Student: The target is a response regulator receiver protein from Caballeronia.

Target sequence: MEERSYDLCTERCEVWNPSTSALAGTRRVLIVHSESNVGDSFALLLAMRGFEAVQIGDAESALQFVRTWRPQVLFVDTLIGDAHDHALAHRLRETLAQDPVEGEVQLLIALAADAVRDPRDVLFDAGYDGFCRTPCPVWWMFDVLKCFYAR

Starting minibinder: GEEEAAFSAAVDAMMKKLARKDWKFNLRMFEEEEEELKDSSDPEVKAFVEQIKELAKSFKEEIKFEESQ

Backbone model:
């Protein structure tokens, strides 16, 4: 029986900058994934578990969407756009910071393609709070969300 | 009962949002998730595994029906 969250994962999945939501009642989860068959499935499974989940398939649309919808947890496919520079993670944080909401915290998780094998340090330096090597177990995503929204 | 009807409606809605070519991809994903979690003693994981089993069954039935058309 697991009593603690997502740090039980090894090289495949980890959250190194855990945080918890400071705002009650908001459970907005954004999935940014270039393959709609994967992203749509994650969003629908999360919605069945009671999260407000949205999938967006490209970087520019995601950047526009977060300005108003303001997700607290973002699962981001590292292959989206010109994926190897990981610029999207920094841009998402910058966009959310332009109109900060007091007490709002974001958790940014890389869905890191196993075939590319970006090192943990690269993902950390890119600004992610954690990662999971794809294919990501959906239950692990639930564990992350349960830990983040636990109050 | 009402819970089974609500689950079935949710599965139907999910499949309609997915492109038909992705139905087999999702079935395999559900089966892999079940296999990874099948030995858990955690009641929440067990309940999730049962939901995944029902999703997989529904996808198999729909794929079989469509292939018979």
């Amino acid at each position: 029986m697991e009593e603690r969250s997502y740090d039980l994962c090894t090289e495949r999945c980890e959250v190194w900058n855990p945080s918890t939501s400071a705002l009650a009642g908001t459970r907005r989860v954004l999935i940014v994934h270039s393959e709609s068959n994967v992203g749509d499935s994650f969003a629908l499974l999360l919605a069945m578990r009671g999260f407000e989940a949205v999938q967006i398939g490209d970087a520019e649309s995601a950047l526009q969407f977060v300005r108003t919808w303001r997700p607290q947890v973002l699962f981001v496919d590292t292959l989206i756009g010109d994926a190897h520079d990981h610029a999207l993670a920094h841009r998402l944080r910058e966009t959310l910071a332009q109109d900060p909401v007091e007490g709002e915290v974001q958790l940014l998780i890389a869905l890191a393609a196993d075939a590319v094998r970006d090192p943990r340090d690269v993902l950390f330096d890119a600004g992610y709070d954690g990662f999971c090597r794809t294919p990501c177990p959906v239950w692990w995503m639930f564990d992350v969300l349960k830990c983040f929204y636990a109050r | 009962g009402e819970e089974e009807a609500a689950f079935s409606a949710a599965v139907d809605a999910m499949m309609k949002k997915l492109a038909r070519k992705d139905w087999k991809f999702n079935l395999r994903m559900f089966e892999e998730e079940e296999e990874e979690l099948k030995d858990s003693s955690d009641p929440e994981v067990k309940a999730f595994v049962e939901q995944i089993k029902e999703l997989a069954k529904s996808f198999k039935e729909e794929i079989k029906f469509e292939e018979s058309q």

Tutor: All structures and binding effects here are computed predictions, untested by experiment.

Student: What happens when the binder's Phe25 goes to Thr and Glu33 to Ile?

Tutor: The pair underperforms in silico, with no reliable pose. In the starting design, Phe25 rests against target Asn37, while Glu33 contacts target Pro137 and Val138 and hydrogen-bonds to the backbone of Val138 and Trp139. This trial cannot apportion the blame.

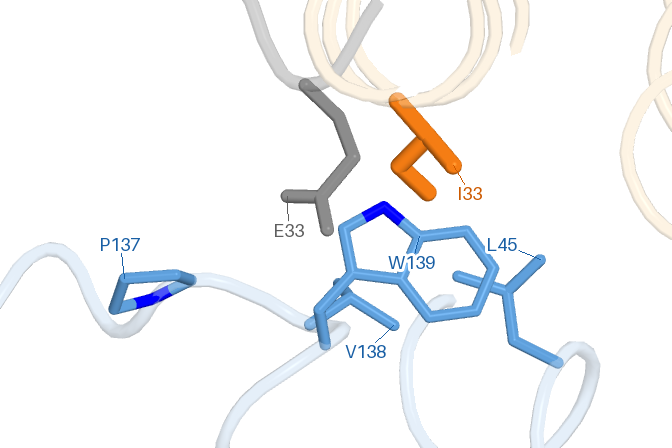
Glu33 to Ile near target Pro137, Val138 and Trp139, with the old side chain gray, the new one orange and the target blue. Only one of the repeated predictions is pictured each time, with dashes for its possible hydrogen bonds; some don't hold up in repeat predictions, and the text doesn't count them.

Student: And Lys17 to Tyr with Glu33 to Phe?

Tutor: The modelled interaction gets much weaker, and the pose is uncertain. Lys17 has no consistent target contact to lose. A rigid ring might fit poorly where Glu33 meets the target backbone, but either mutation could be responsible.

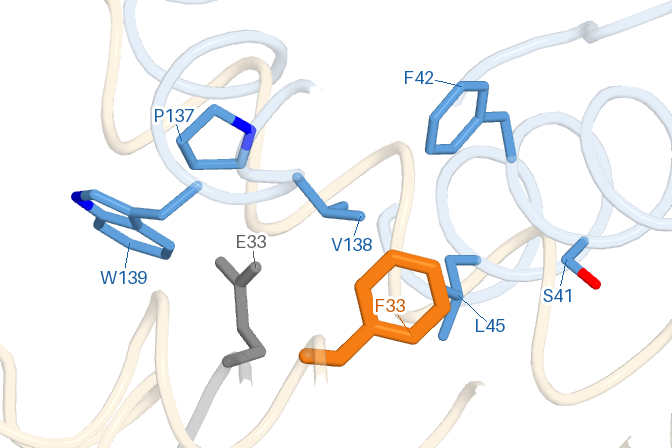
Glu33 to Phe, overlaid on the earlier pose, near target Pro137, Val138 and Trp139.

Student: What about Leu37 to Val?

Tutor: It underperforms in silico and cannot be placed confidently. Leu37, in the binder's second helix, lies against target Trp139, and the shorter valine may not reach that ring.

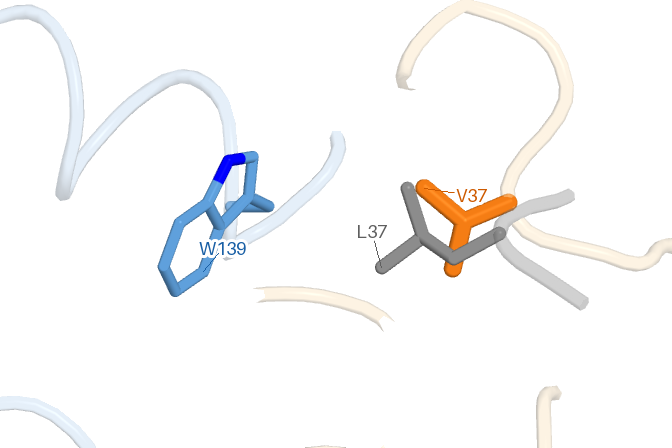
Leu37 to Val, overlaid on the earlier pose, beside target Trp139.

Student: Phe30 to Ala together with Glu36 to Lys?

Tutor: The modelled interaction weakens, leaving no dependable pose. Phe30 covers target Leu45, while Glu36 only grazes target Pro137. Losing a hydrophobic ring is a plausible cause, though the charge reversal may also matter.

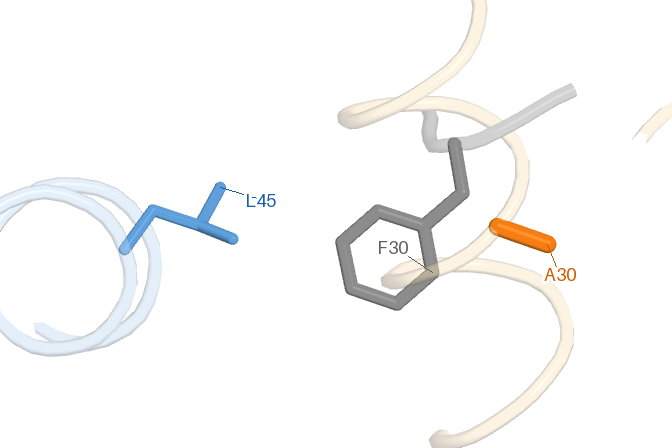
Phe30 to Ala, overlaid on the earlier pose, beside target Leu45.

Student: How does Met14 to Val fare?

Tutor: It performs about the same in silico. Both side chains reach target Leu44 from the first helix, so a smaller hydrophobic group seems sufficient. Elsewhere, binder Met29 gains contact with target Ser41, and binder Phe48 loses target Val138. The starting design remains the incumbent.

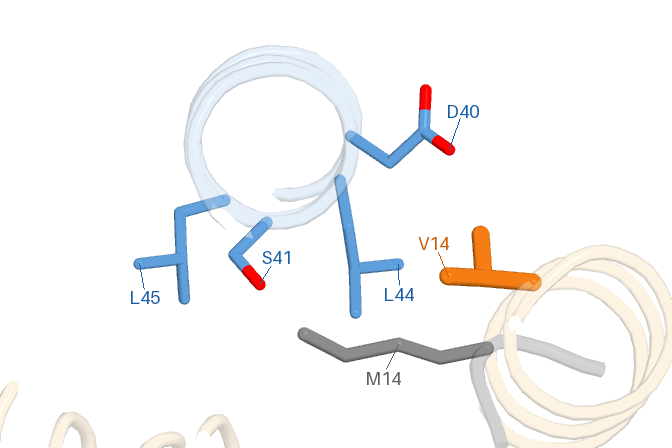
Met14 to Val near target Ser41, Leu44 and Leu45.

Student: And Phe48 to Asn?

Tutor: This underperforms in silico, with an unsettled pose. From the third helix, Phe48 meets target Val138, Trp139 and Phe142. A small polar amide is probably a poor match for that hydrophobic patch.

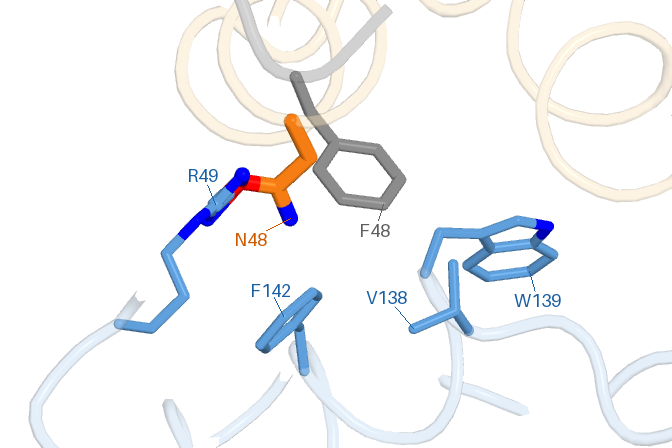
Phe48 to Asn near target Val138, Trp139 and Phe142.

Student: What does Glu33 to Ile do alone?

Tutor: The modelled interaction is essentially unchanged, so the incumbent stays. Isoleucine keeps contact with target Val138 but gives up Pro137 and the backbone hydrogen bonds. New contacts, binder Met29 with target Ser41 and binder Phe48 with target Arg49, may compensate. The first trial's loss therefore points to Phe25 to Thr, or to the combination.

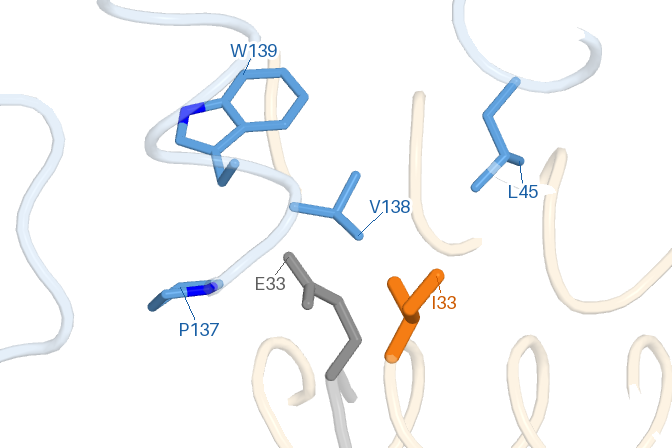
Glu33 to Ile near target Pro137, Val138 and Trp139.

Student: Ala47 to Glu?

Tutor: It outperforms in silico and becomes the incumbent. Ala47, in the third helix, has no stable target contact, whereas glutamate just reaches target Arg49. Opposite charges may help, though so light a touch leaves the explanation tentative.

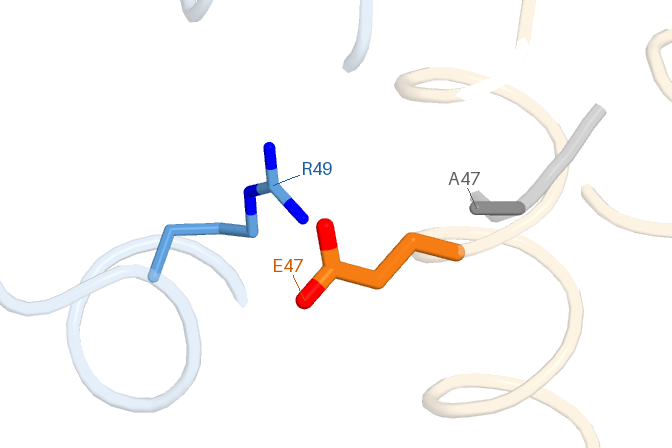
Ala47 to Glu beside target Arg49.

Student: With Glu47 in place, what about Ile52 to Ala?

Tutor: The modelled interaction gets far weaker, and no trustworthy pose emerges. Ile52 sits against target Leu45. Trimming it to a methyl group could leave a cavity at the interface or loosen the binder's own helix packing.

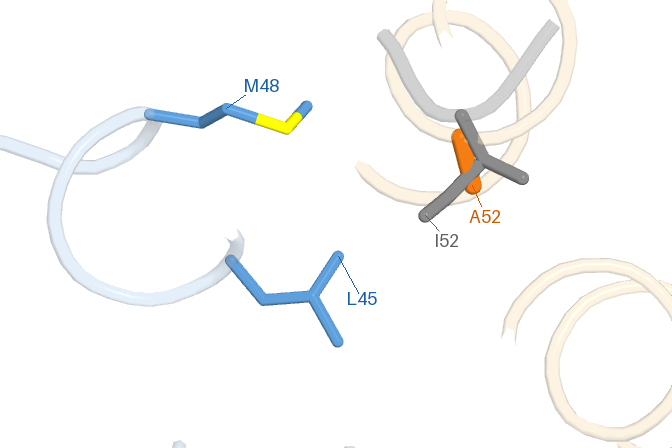
Ile52 to Ala near target Leu45 and Met48.

Student: And Glu33 to Ala?

Tutor: That underperforms in silico. The incumbent's glutamate contacts target Val138 and hydrogen-bonds to the Trp139 backbone, while alanine merely brushes Val138. Binder Val45 also loses target Trp139. Since isoleucine was tolerated, the position seems to need some bulk more than it needs charge.

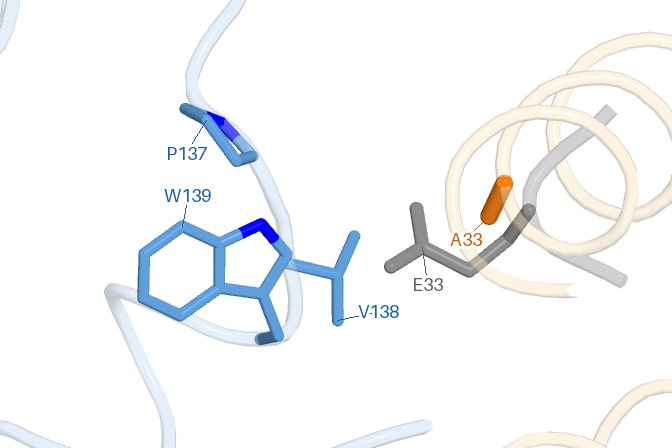
Glu33 to Ala near target Pro137, Val138 and Trp139.

Student: How about Val45 to Thr?

Tutor: It underperforms by a wide margin in silico, with no clear pose. Binder Val45 presses on target Trp139. Threonine has nearly the same shape but trades a methyl for a hydroxyl, which may be costly to bury against the ring.

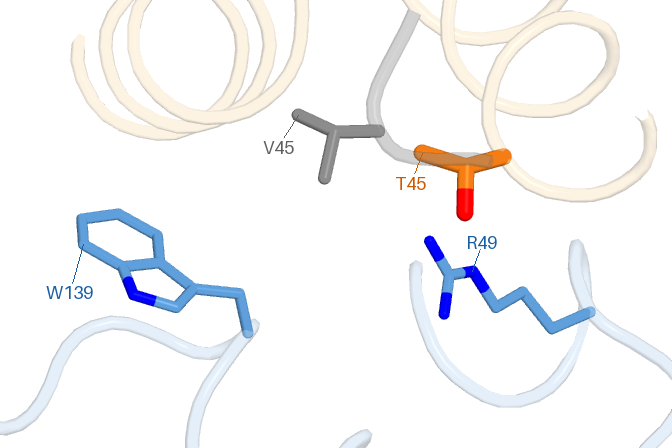
Val45 to Thr near target Trp139 and Arg49.

Student: Asp22 to Lys?

Tutor: The modelled interaction gets weaker. Asp22, in the second helix, nestles against target Asn37, while lysine only skims target Ser36 and Asn37. A short acidic side chain may suit this polar edge better than a long positive one.

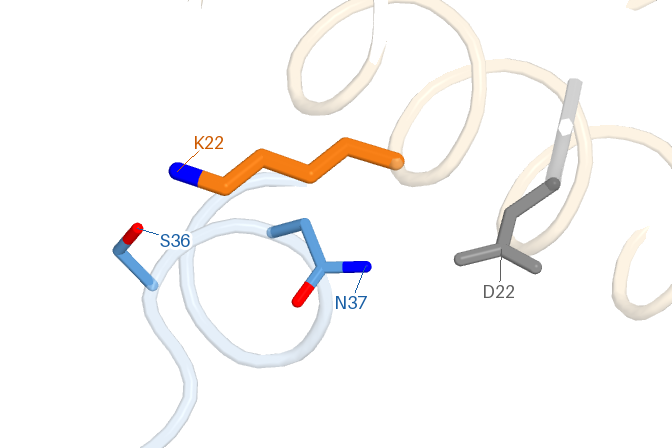
Asp22 to Lys, with the old binder overlaid on the new pose, near target Ser36 and Asn37.

Student: What about Phe48 to Ser?

Tutor: It falls far behind the incumbent in silico, and its placement is uncertain. The ring here contacts target Arg49, Trp139 and Phe142. As with asparagine, a small polar group probably leaves that surface uncovered.

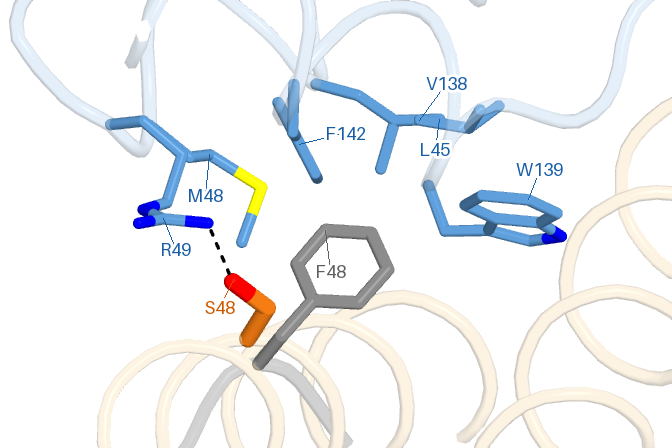
Phe48 to Ser near target Arg49, Trp139 and Phe142.

Student: And Val45 to Phe with Phe48 to Ile?

Tutor: Together they make the modelled interaction much weaker, without a credible pose. Both original residues touch target Trp139, so exchanging a branched side chain and a ring might crowd one spot and underfill the other. Hydrophobicity alone seems insufficient, though neither mutation is isolated.

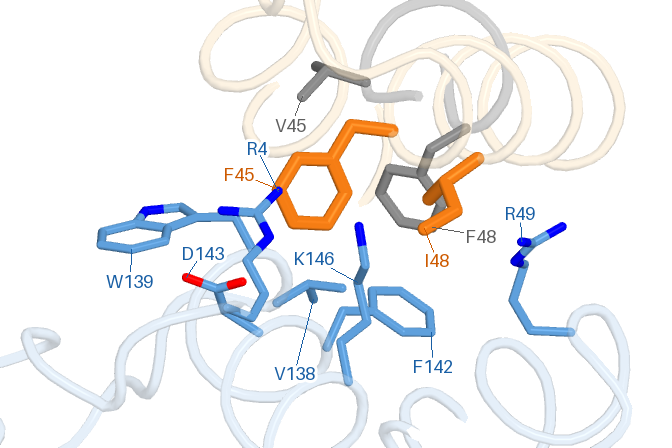
Val45 to Phe and Phe48 to Ile near target Arg49, Trp139 and Phe142.

Student: What does Met29 to Phe do?

Tutor: It greatly outperforms in silico and is carried forward. Methionine, in the second helix, contacts only target Ser41. Phenylalanine keeps that and adds target Phe42, Leu45 and Val138, apparently filling an underused hydrophobic pocket. Binder Phe30 also gains target Ser41, and binder Glu33 and Glu36 gain target Pro137.

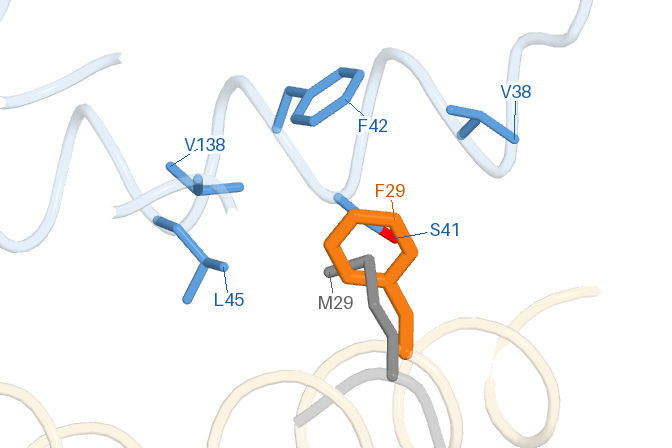
Met29 to Phe among target Ser41, Phe42, Leu45 and Val138.

Student: On that incumbent, Phe25 to Thr alone?

Tutor: The modelled interaction weakens sharply. Phe25 lies across target Asn37 and Val38, but threonine hardly reaches Asn37. Although binder Ile52 gains target Leu45, binder Phe29 loses it, Glu36 loses target Pro137, and Glu47 loses a salt bridge with target Arg49. The ring may help seat the whole binder.

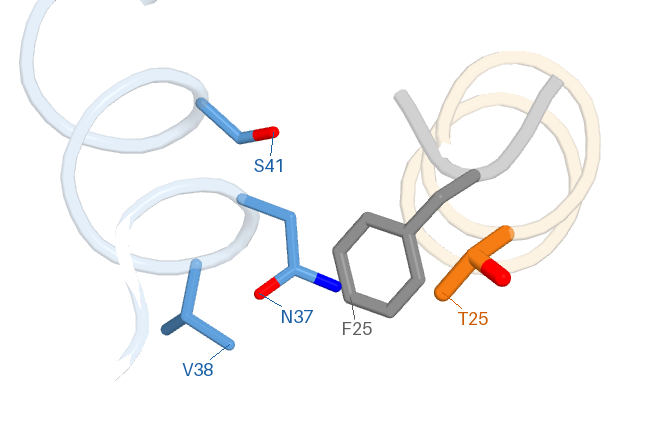
Phe25 to Thr near target Asn37, Val38 and Ser41.

Student: And Asn26 to His with Phe48 to Tyr?

Tutor: The pair outperforms in silico and is kept. Asn26 hydrogen-bonds to target Ser41 and the Asn37 backbone. Histidine retains the Ser41 bond and lays its ring against target Asn37, Asp40 and Leu44. Tyrosine preserves phenylalanine's contacts with target Met48, Arg49 and Trp139, and adds Phe142.

Some contacts disappear: binder Phe7 with target Met48, binder Phe30 with target Ser41, and binder Glu44's packing on target Lys146. Broader coverage by the new rings may outweigh these losses, but neither mutation can be credited separately.

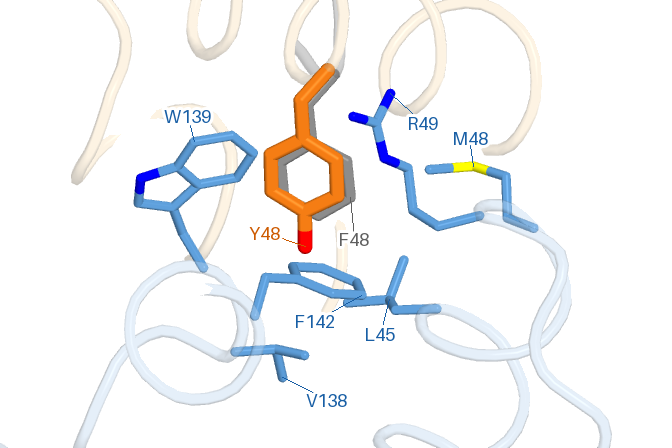
Phe48 to Tyr near target Met48, Arg49, Trp139 and Phe142.

Student: Which design is best overall?

Tutor: This last incumbent, carrying Ala47 to Glu, Met29 to Phe, Asn26 to His and Phe48 to Tyr. It far outperforms the start in silico, with a confidently predicted interface.

Final sequence: GEEEAAFSAAVDAMMKKLARKDWKFHLRFFEEEEEELKDSSDPEVKEYVEQIKELAKSFKEEIKFEESQ

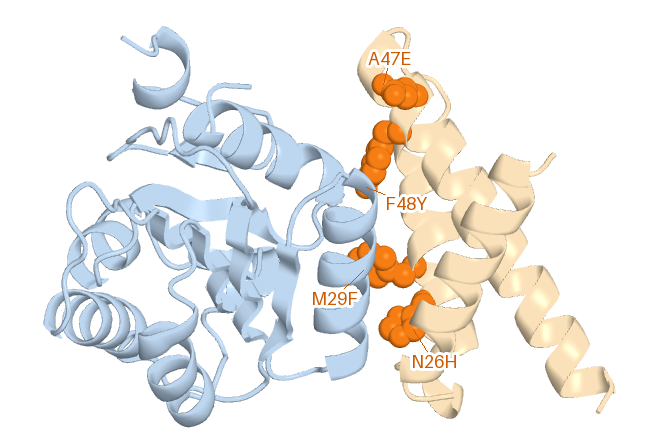
The final complex, with the target pale blue, the binder pale orange and the mutated side chains as orange spheres.

Student: So what does this target want from a binder?

Tutor: The predictions favor well-fitted hydrophobic side chains from the second and third helices. That means phenylalanine at binder position 29 for the target's Phe42, Leu45 and Val138 pocket, phenylalanine at 25 over target Asn37 and Val38, and an aromatic ring at 48 against target Trp139 and Phe142. Binder Leu37 and Val45 are favored beside target Trp139, as are Ile52 and possibly Phe30 near target Leu45.

Around that core, they favor binder Asp22 by target Asn37, Glu47 near target Arg49, and glutamate or isoleucine at 33. Histidine at 26 is supported only alongside Tyr48, while position 14 accepts methionine or valine.

They disfavor shrinking binder positions 25, 33, 37 or 52, putting lysine at 22, and placing small polar side chains at 45 or 48, against the target's Trp139.